# Side-chain changes in an antibody Fv against a PilZ domain-containing protein

The starting design is an antibody Fv that sits across the loops, strand residues and C-terminal helix of a PilZ domain-containing protein from Cyanophyceae. All structures and binding outcomes here are computed predictions, not laboratory measurements. Numbering is sequential along each chain.

Target: MYQDQHPEGKRARTRHLVPVGVSVSLTLPTKKSVFVNLRDVSVQGACILRQGNLDVQEDDTVFFEAHNYDAGSKVTLRSKVCWVRNTGFNTYVGLSFVNASLSQDALTRLVA

Starting design: VH: QVQLVQSGAEVKKPGASVKVSCKASGYTFTSGAINWVRQAPRQGLEWMGMIISKNGDTRYAQKFKDRVTMTRDTSTSTVYMELSSLRSEDTAVYYCARRGYTKSGVSKEYWGQGTLVTVSS VL: DIVMTQTPLSLSVTPGQPASISCRSSESLQKIGGVALVYWYLHKPGQPPQLLIYLASKRESGVPDRFSGSGSGTDFTLKISRVEAEDVGVYYCMQRSNGSPTFGGGTKVEIK

The predicted pose of the binder on its target:
């Protein structure tokens, strides 16, 4: 479970933190898929961010998809939206993976 | 098994362009990305950028973004790095590199043999 | 871009003795999945660079266990418990946690 830890200031507007070679997207309840930035990930959940608005709210079901092209790993996990924080410039979303989790090996390959 | 084989050494004049190729084999080319790294004489390693083989998306280091173009040809499993407006400071060995993983999920990194590009008048 | 500063610039080591190489980043490196995305390479003349350590502390396949990595935040260390003749070359740290990947300036290791 991720607490809201969004730092204030210029980092909220700088280049996102997704590692080079990693692509992350969410499939929203509307079934539209959008690219997002990965702020953090664990075996049980993820924190993502997107510049601008993201049409999700607490308790929504979304699909988290991450592909590390360098490591050759891909995961798709059904997720529940645990919290949403909109700062006007960015939207941050905390996700909990539903009915599955990442193994430690899968997590390592995703970020490696 | 996995191999990255680069094109041969080049000699260029200032102001010219160079296009270095990197042919991949031993894995599914569209499943990964290729990074480019260079080393000038008596200098350290420098990341130039990367290309995702499947869709051609690129990310360039800020220093090179106005002069570098990376492309790929999926039919030949080959990536190209083109550097324009060459200067003497661009004299370097240029490497392509790819990460992968072993059966146990351990990271494994593969590098091309390097391509010497010499820029002189 | 993140500057990675390596110390020392060179080491002259008696065979069998330990070596320690430090890498300091210009700002704290973000952890993703609980790890900083820091890598250590050995570059020998006439050969491509060789990855030794990934994710700050994990050893690449085929790398001897005399090599170890550690660190977090701004400070990262590569240790060689007993330097051998085959370990001669230039060692580089590299980060890809924050923005574009950047390498340290290198540390030359020689046998005395």
């Amino acid at each position: 479970m991720y607490q809201d830890q969004h730092p204030e200031g210029k980092r909220a507007r700088t280049r996102h933190l997704v590692p080079v070679g990693v692509s992350v997207s969410l499939t929203l309840p509307t079934k539209k898929s959008v690219f997002v930035n990965l702020r953090d990930v664990s075996v049980q959940g993820a924190c993502i961010l997107r510049q601008g608005n993201l049409d999700v709210q607490e308790d929504d079901t979304v699909f988290f998809e991450a592909h590390n092209y360098d490591a050759g790993s891909k995961v798709t996990l059904r997720s529940k939206v645990c919290w949403v924080r909109n700062t006007g410039f960015n939207t941050y979303v905390g996700l909990s993976f539903v009915n599955a989790s990442l193994s430690q090996d899968a997590l390592t390959r995703l970020v490696a | 098994q996995v191999q990255l084989v680069q094109s041969g050494a080049e000699v260029k004049k200032p102001g010219a362009s160079v296009k270095v190729s990197c042919k991949a084999s031993g894995y599914t080319f569209t499943s990964g990305a290729i990074n480019w790294v260079r080393q000038a004489p008596r200098q350290g390693l420098e990341w130039m950028g990367m290309i995702i083989s499947k869709n051609g998306d690129t990310r360039y280091a800020q220093k090179f973004k106005d002069r570098v173009t990376m492309t790929r040809d999926t039919s030949t499993s080959t990536v190209y790095m083109e550097l324009s407006s060459l200067r003497s400071e661009d004299t370097a060995v240029y490497y392509c590199a790819r990460r992968g993983y072993t059966k146990s999920g351990v990271s494994k990194e593969y590098w091309g043999q390097g391509t010497l590009v010499t820029v002189s008048s | 871009d993140i500057v990675m500063t390596q110390t020392p610039l060179s080491l002259s080591v008696t065979p069998g003795q330990p070596a320690s190489i430090s890498c300091r980043s210009s700002e704290s490196l973000q952890k993703i999945g609980g790890v900083a995305l820091v890598y250590w390479y050995l570059h020998k003349p006439g050969q491509p660079p060789q990855l030794l350590i990934y994710l700050a502390s994990k050893r690449e396949s085929g790398v001897p266990d005399r090599f170890s990595g550690s660190g977090s935040g701004t400070d990262f260390t590569l240790k060689i418990s007993r330097v051998e003749a085959e370990d001669v070359g230039v060692y580089y740290c590299m980060q890809r946690s924050n923005g574009s990947p950047t390498f340290g300036g290198g540390t030359k290791v020689e046998i005395k």

The heavy chain covers the target's Tyr69–Ala71 loop and reaches its Arg109. The light chain meets target Pro19, the strand at Asp40 and Val41, and the C-terminal residues Thr108, Val111 and Ala112. Both chains touch target Val20. Each step alters the template, meaning the best design so far.

1. Heavy tyrosine 101, in CDR-H3 against target Ala71 and Arg109, changes to phenylalanine. This is predicted to strengthen binding, and the variant becomes the template. The ring keeps both contacts and adds target Ala112, while heavy Arg99 and light Arg96 gain salt bridges to target Asp70. Shedding the hydroxyl may let the ring settle more closely.

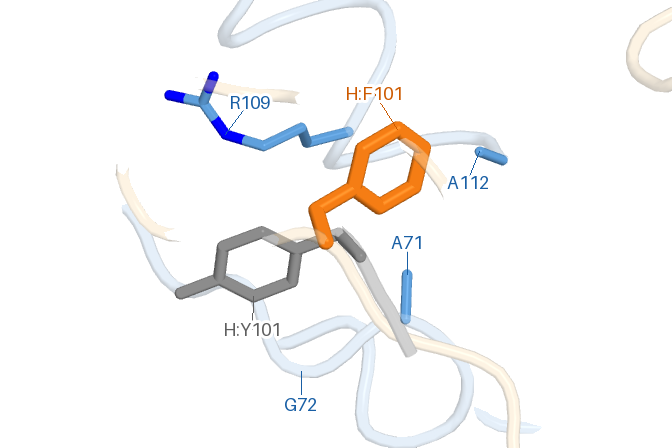
Heavy tyrosine 101 (gray) to phenylalanine (orange), with target Ala71, Gly72, Arg109 and Ala112 (blue). In every panel, a dashed line is a polar contact in that particular model; the discussion ignores those that don't recur across predictions.

2. Heavy isoleucine 52, in CDR-H2 against target Tyr69, changes to glutamine. Introduced into the binder, glutamine conserves predicted affinity, and the template stays. It still meets Tyr69, and light Arg96 gains a hydrogen bond to the target's Val20 backbone. This contact apparently tolerates a polar side chain.

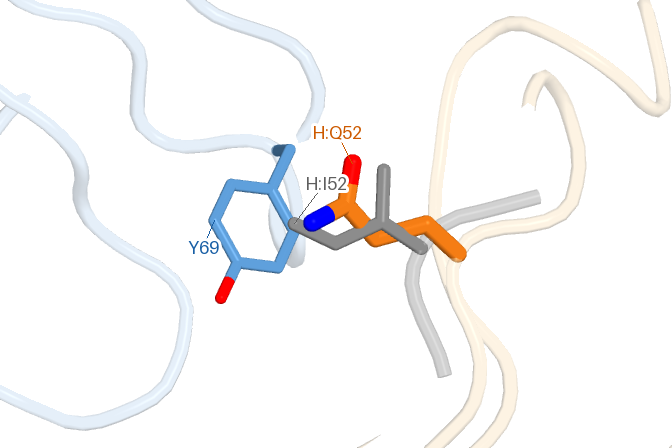
Heavy isoleucine 52 to glutamine, with target Tyr69.

3. Light arginine 96, in CDR-L3, changes to lysine. The arginine pairs with target Asp70 and hydrogen-bonds to the backbone of target Val111 and Ala112. The variant's affinity is estimated to be close to that of the template, which is retained. Lysine holds Asp70 and Ala112 but releases Val111, and heavy Arg99 loses its salt bridge. Keeping the positive charge probably preserves what matters most.

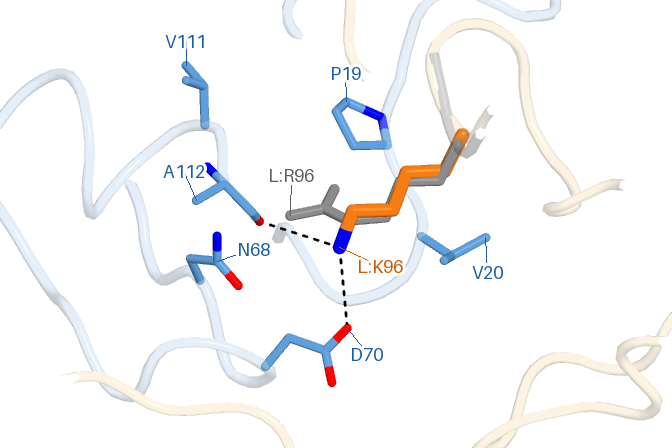
Light arginine 96 to lysine, with target Pro19, Val20, Asn68, Asp70, Val111 and Ala112.

4. Light glycine 34, in CDR-L1 and just brushing target Asp40, changes to histidine. The predicted consequence is weakened binding, so glycine stays. Histidine only grazes target Asp40, Val41 and Ser42, and both salt bridges to target Asp70 disappear. The added bulk may shift how the Fv sits.

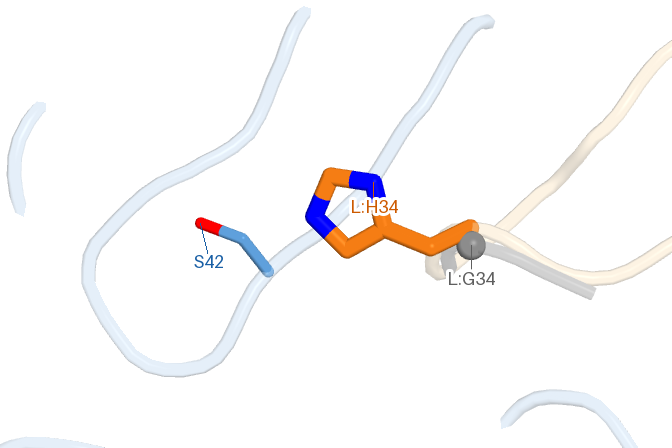
Light glycine 34 to histidine, with target Ser42.

5. Heavy arginine 99, in CDR-H3, changes to leucine. The arginine forms a salt bridge with target Asp70 and a hydrogen bond to the target's Ala112 backbone. The change is predicted to weaken binding greatly and is dropped. The variant cannot be placed reliably on the target, so its contacts are unknown. Leucine can supply neither polar interaction, which is the likely cause.

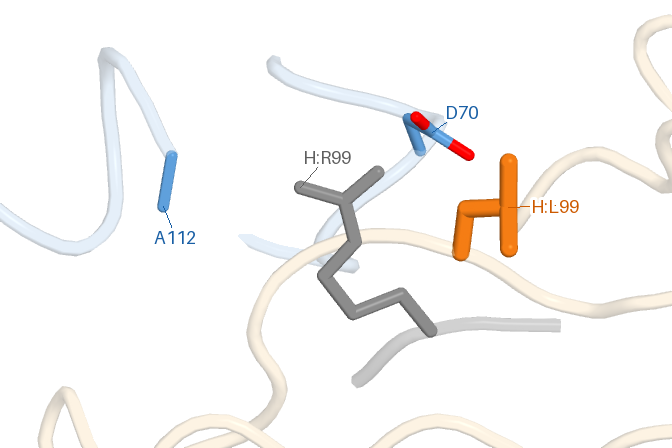
Heavy arginine 99 to leucine, overlaid on the template's pose, with target Asp70 and Ala112.

6. Heavy glycine 32, in CDR-H1 at the edge of target Tyr69, changes to tyrosine. In the binder, tyrosine gives a greatly improved predicted affinity and joins the template. Its ring lies against target Ala71 and Gly72, the heavy Ser31 backbone gains a hydrogen bond to target His67, and heavy Arg99 presses against target Asp70. The broad ring probably covers surface that these small target residues leave open.

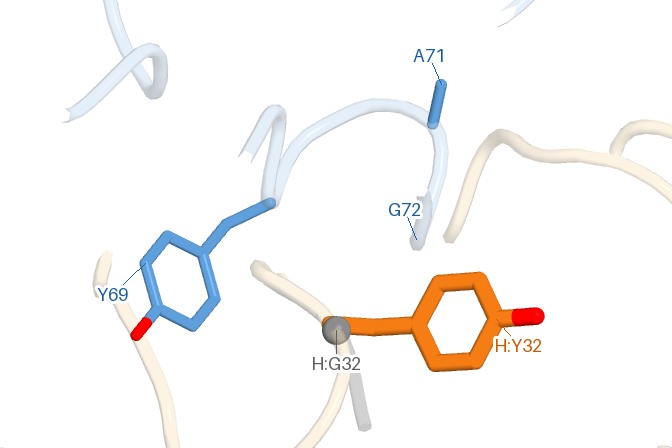
Heavy glycine 32 to tyrosine, with target Tyr69, Ala71 and Gly72.

7. Light leucine 55, in CDR-L2 against target Ala112, changes to histidine. The variant's affinity is estimated to be far lower than the template's, so leucine remains. Histidine touches target Thr108 and Ala112, but light Lys58 loses Thr108 and light Arg96 loses its bond to target Val111. A polar ring seems to fit this helix end poorly.

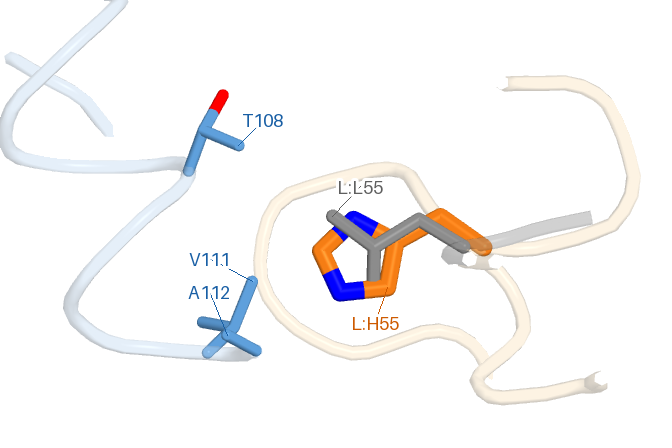
Light leucine 55 to histidine, with target Thr108, Val111 and Ala112.

8. Light isoleucine 32, in CDR-L1 against target Pro19 and Val111, changes to valine. The computed consequence is weaker binding, and the template is unchanged. Valine keeps Val111 but loses Pro19, which light Arg96 now touches. One carbon smaller, it is probably too short to span both hydrophobic partners.

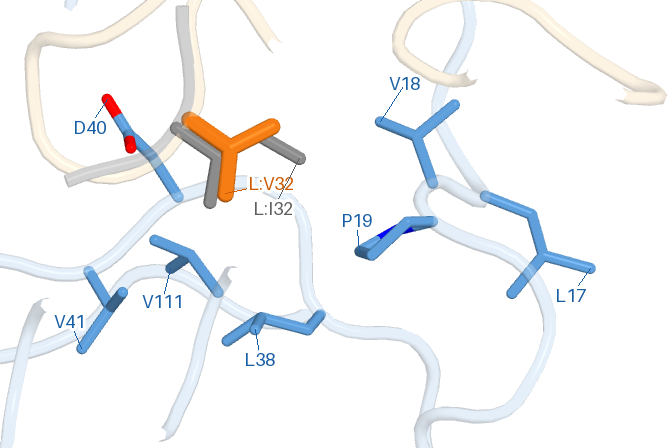
Light isoleucine 32 to valine, with target Leu17, Val18, Pro19, Leu38, Asp40, Val41 and Val111.

9. Light glycine 33, whose CDR-L1 backbone hydrogen-bonds to target Asp40 and Val41, changes to isoleucine. This is predicted to weaken binding and is set aside. Isoleucine contacts target Val41, Leu107 and Val111, but the backbone bond to Val41 breaks. Heavy Ser31 also loses target His67, and light Lys58 loses target Thr108. A side chain here may prevent close pairing with the target strand.

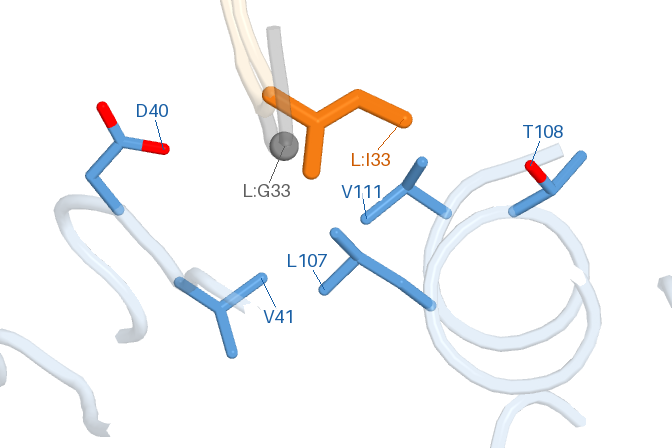
Light glycine 33 to isoleucine, with target Asp40, Val41, Leu107, Thr108 and Val111.

10. Light tyrosine 39, in CDR-L1 and grazing target Val111 and Ala112, changes to phenylalanine. With this change in the binder, predicted affinity is compromised, so tyrosine stays. The ring now brushes only Ala112, and light Lys58 loses target Thr108, although light Gln30 gains a hydrogen bond to target His16. The hydroxyl may help seat the target's C-terminus, but such faint contacts explain little.

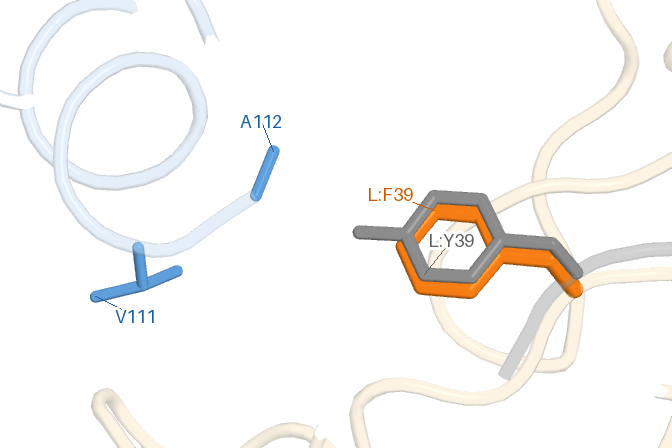
Light tyrosine 39 to phenylalanine, with target Val111 and Ala112.

11. Light asparagine 98, in CDR-L3 and scarcely reaching target Leu17, changes to tryptophan. Estimated affinity is close to the template's, and the change is not kept. Tryptophan lies against target Arg13, His16 and Leu17, while light Ile32 adds target Leu38 and Asp40. The contacts do not explain why this extra packing brings no gain.

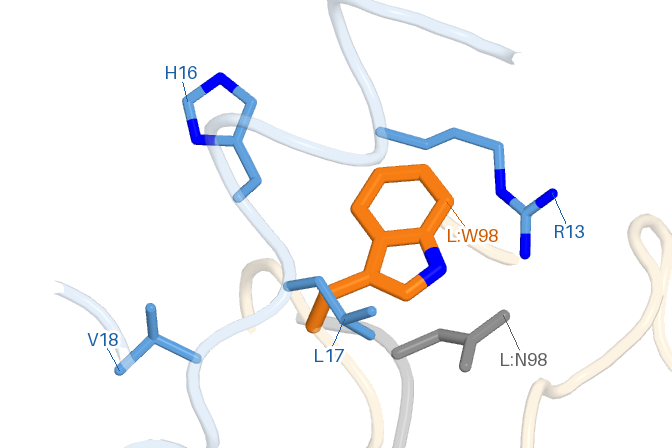
Light asparagine 98 to tryptophan, with target Arg13, His16, Leu17 and Val18.

12. Light glycine 33, the backbone partner of target Asp40 and Val41, changes to serine. The expected consequence is weakened binding, so glycine is retained. Serine keeps the Asp40 bond and touches target Val41 and Leu107, yet forfeits the backbone bond to Val41. Even a small side chain appears to disturb the pairing.

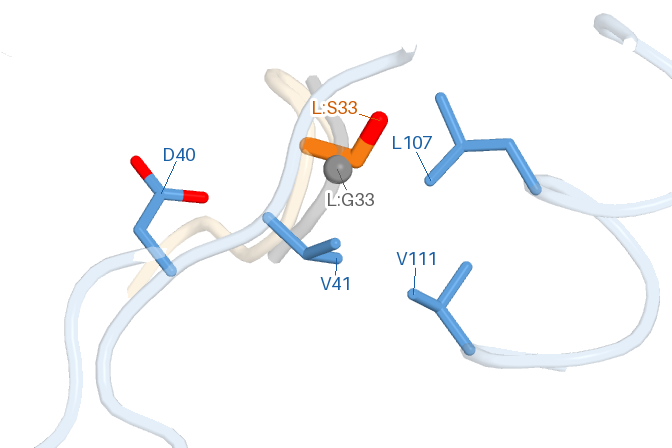
Light glycine 33 to serine, with target Asp40, Val41, Leu107 and Val111.

13. Light arginine 96 changes to lysine, now on the template carrying heavy Tyr32. Here the arginine pairs with target Asp70 and bonds to the backbone of target Val20, Val111 and Ala112. The change is predicted to strengthen binding and enters the template. Lysine keeps only the Asp70 and Ala112 interactions, so the contacts alone do not explain the gain. Since this template differs from that of step 3 only by heavy Tyr32, that residue may seat the interface in a way that favors the smaller charged group.

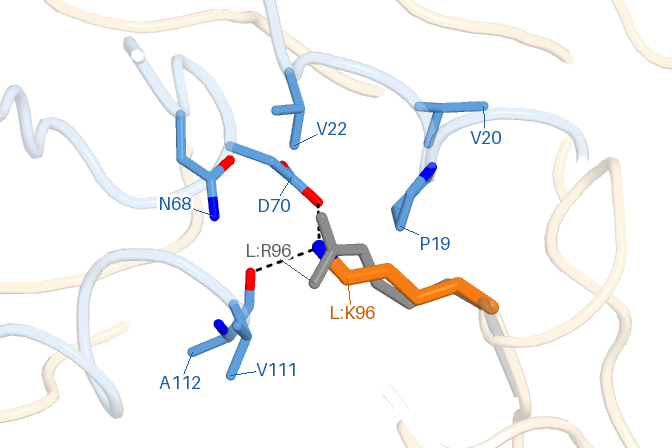
Light arginine 96 to lysine, with target Pro19, Val20, Val22, Asn68, Asp70, Val111 and Ala112.

14. Heavy glycine 100, in CDR-H3 and skimming target Asp70 and Ala71, changes to lysine. Introduced into the binder, lysine severely compromises predicted affinity and is discarded. It only grazes Ala71, and heavy Arg99 loses its packing and salt bridge with Asp70, although the heavy Lys103 backbone gains a bond to target Arg109. Bulk or like charge beside Arg99 probably displaces it.

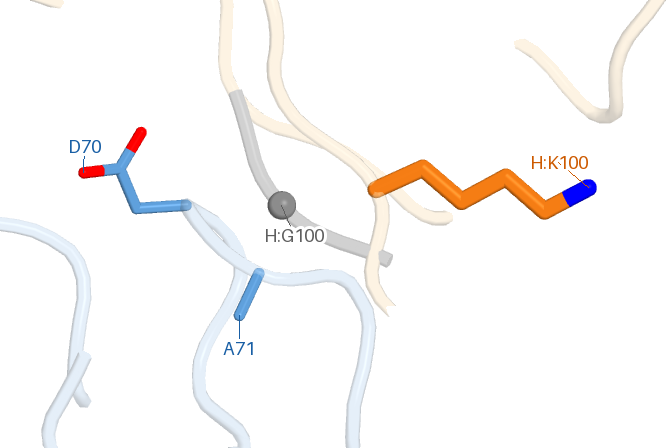
Heavy glycine 100 to lysine, with target Asp70 and Ala71.

15. Light glycine 33, still bonded to target Asp40 and Val41, changes to methionine. The variant's affinity is estimated to be far below that of the template, which stands. Methionine reaches target Val41, Leu107 and Val111, but the Val41 backbone bond is again lost. Light Leu37 also loses Val111, and heavy Arg99 its salt bridge. Added hydrophobic contact seems unable to replace the backbone pairing.

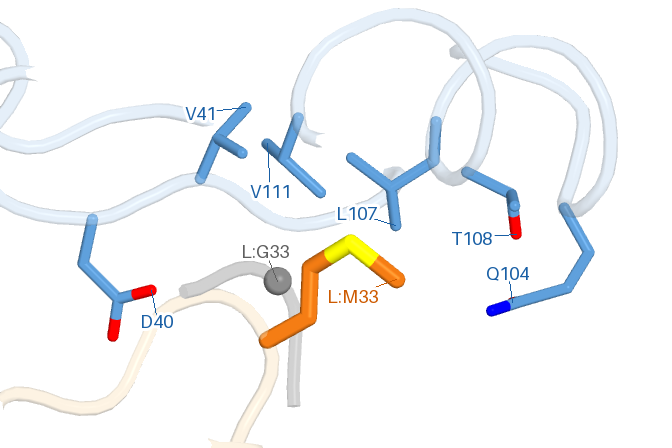
Light glycine 33 to methionine, with target Asp40, Val41, Gln104, Leu107, Thr108 and Val111.

16. Light isoleucine 32, spanning target Pro19 and Val111, changes to histidine. The modelled consequence is much weaker binding, so isoleucine stays. Histidine touches both partners, but neighboring light Gly33 loses its bond to target Asp40. Together with the valine result, this suggests that the site needs both reach and an aliphatic shape.

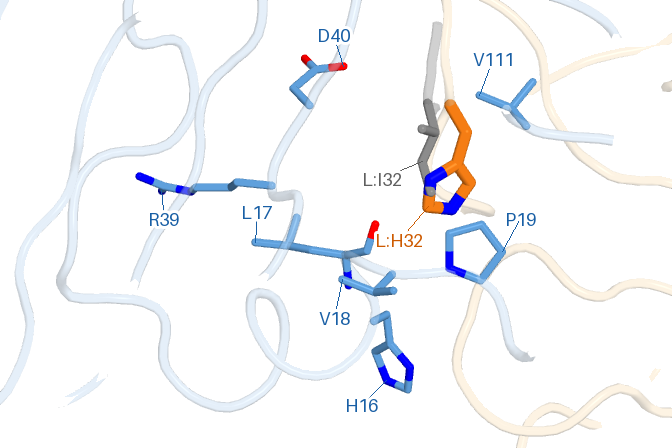
Light isoleucine 32 to histidine, with target His16, Leu17, Val18, Pro19, Arg39, Asp40 and Val111.

17. Heavy tyrosine 32, resting on target Ala71 and Gly72, changes to threonine. This is predicted to weaken binding, and the template keeps tyrosine. Threonine only brushes target Tyr69 and Gly72. Heavy Arg99 loses its salt bridge, and heavy Phe101 its backbone bond to Ala71. The large ring probably helps hold this target loop against CDR-H3.

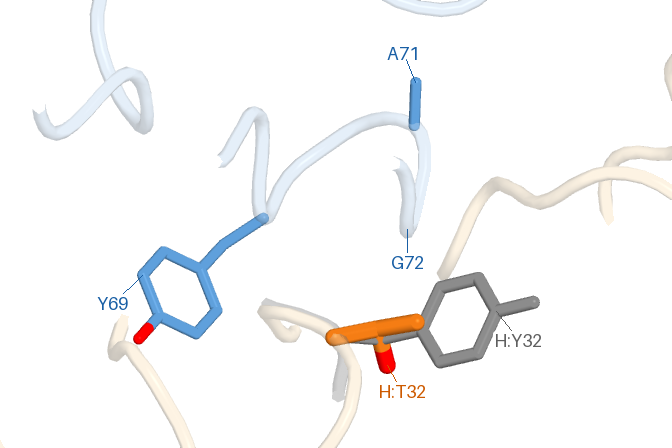
Heavy tyrosine 32 to threonine, with target Tyr69, Ala71 and Gly72.

The best design combines heavy tyrosine 101 to phenylalanine, heavy glycine 32 to tyrosine and light arginine 96 to lysine. It is predicted to bind far better than the starting design, with a confidently modelled interface.

Final design: VH: QVQLVQSGAEVKKPGASVKVSCKASGYTFTSYAINWVRQAPRQGLEWMGMIISKNGDTRYAQKFKDRVTMTRDTSTSTVYMELSSLRSEDTAVYYCARRGFTKSGVSKEYWGQGTLVTVSS VL: DIVMTQTPLSLSVTPGQPASISCRSSESLQKIGGVALVYWYLHKPGQPPQLLIYLASKRESGVPDRFSGSGSGTDFTLKISRVEAEDVGVYYCMQKSNGSPTFGGGTKVEIK

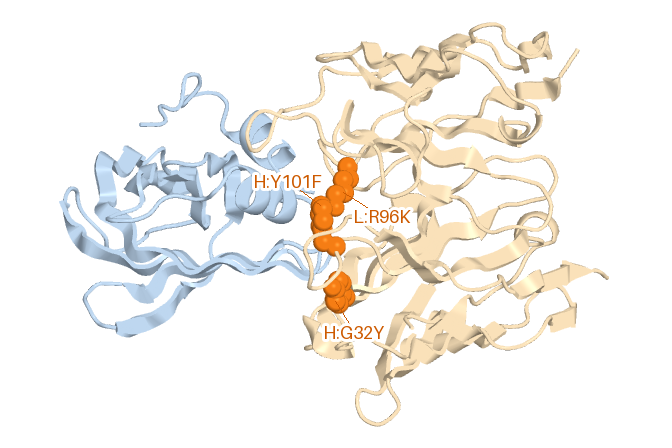
The final complex, with the target pale blue, the binder pale orange and side chains that differ from the start as orange spheres.

The predictions favor a binder that grips the target's Tyr69–Gly72 loop and C-terminus together. They favor aromatic rings against target Ala71, namely heavy Tyr32 and Phe101, and positive charges at target Asp70, from heavy Arg99 and light 96, where lysine is preferred once heavy Tyr32 is present. Aliphatic light Ile32 and Leu55 suit the patch formed by target Pro19, Val111 and Ala112, with light Tyr39 keeping its hydroxyl nearby. Light Gly33 allows backbone pairing with target Val41.

Heavy 52 and light 98 each tolerate the one change tried. The predictions disfavor removing the charge at heavy 99, shrinking position 32 of either chain, placing histidine on the hydrophobic patch, and adding bulk at light Gly33, light Gly34 or heavy Gly100, even where it creates new contacts.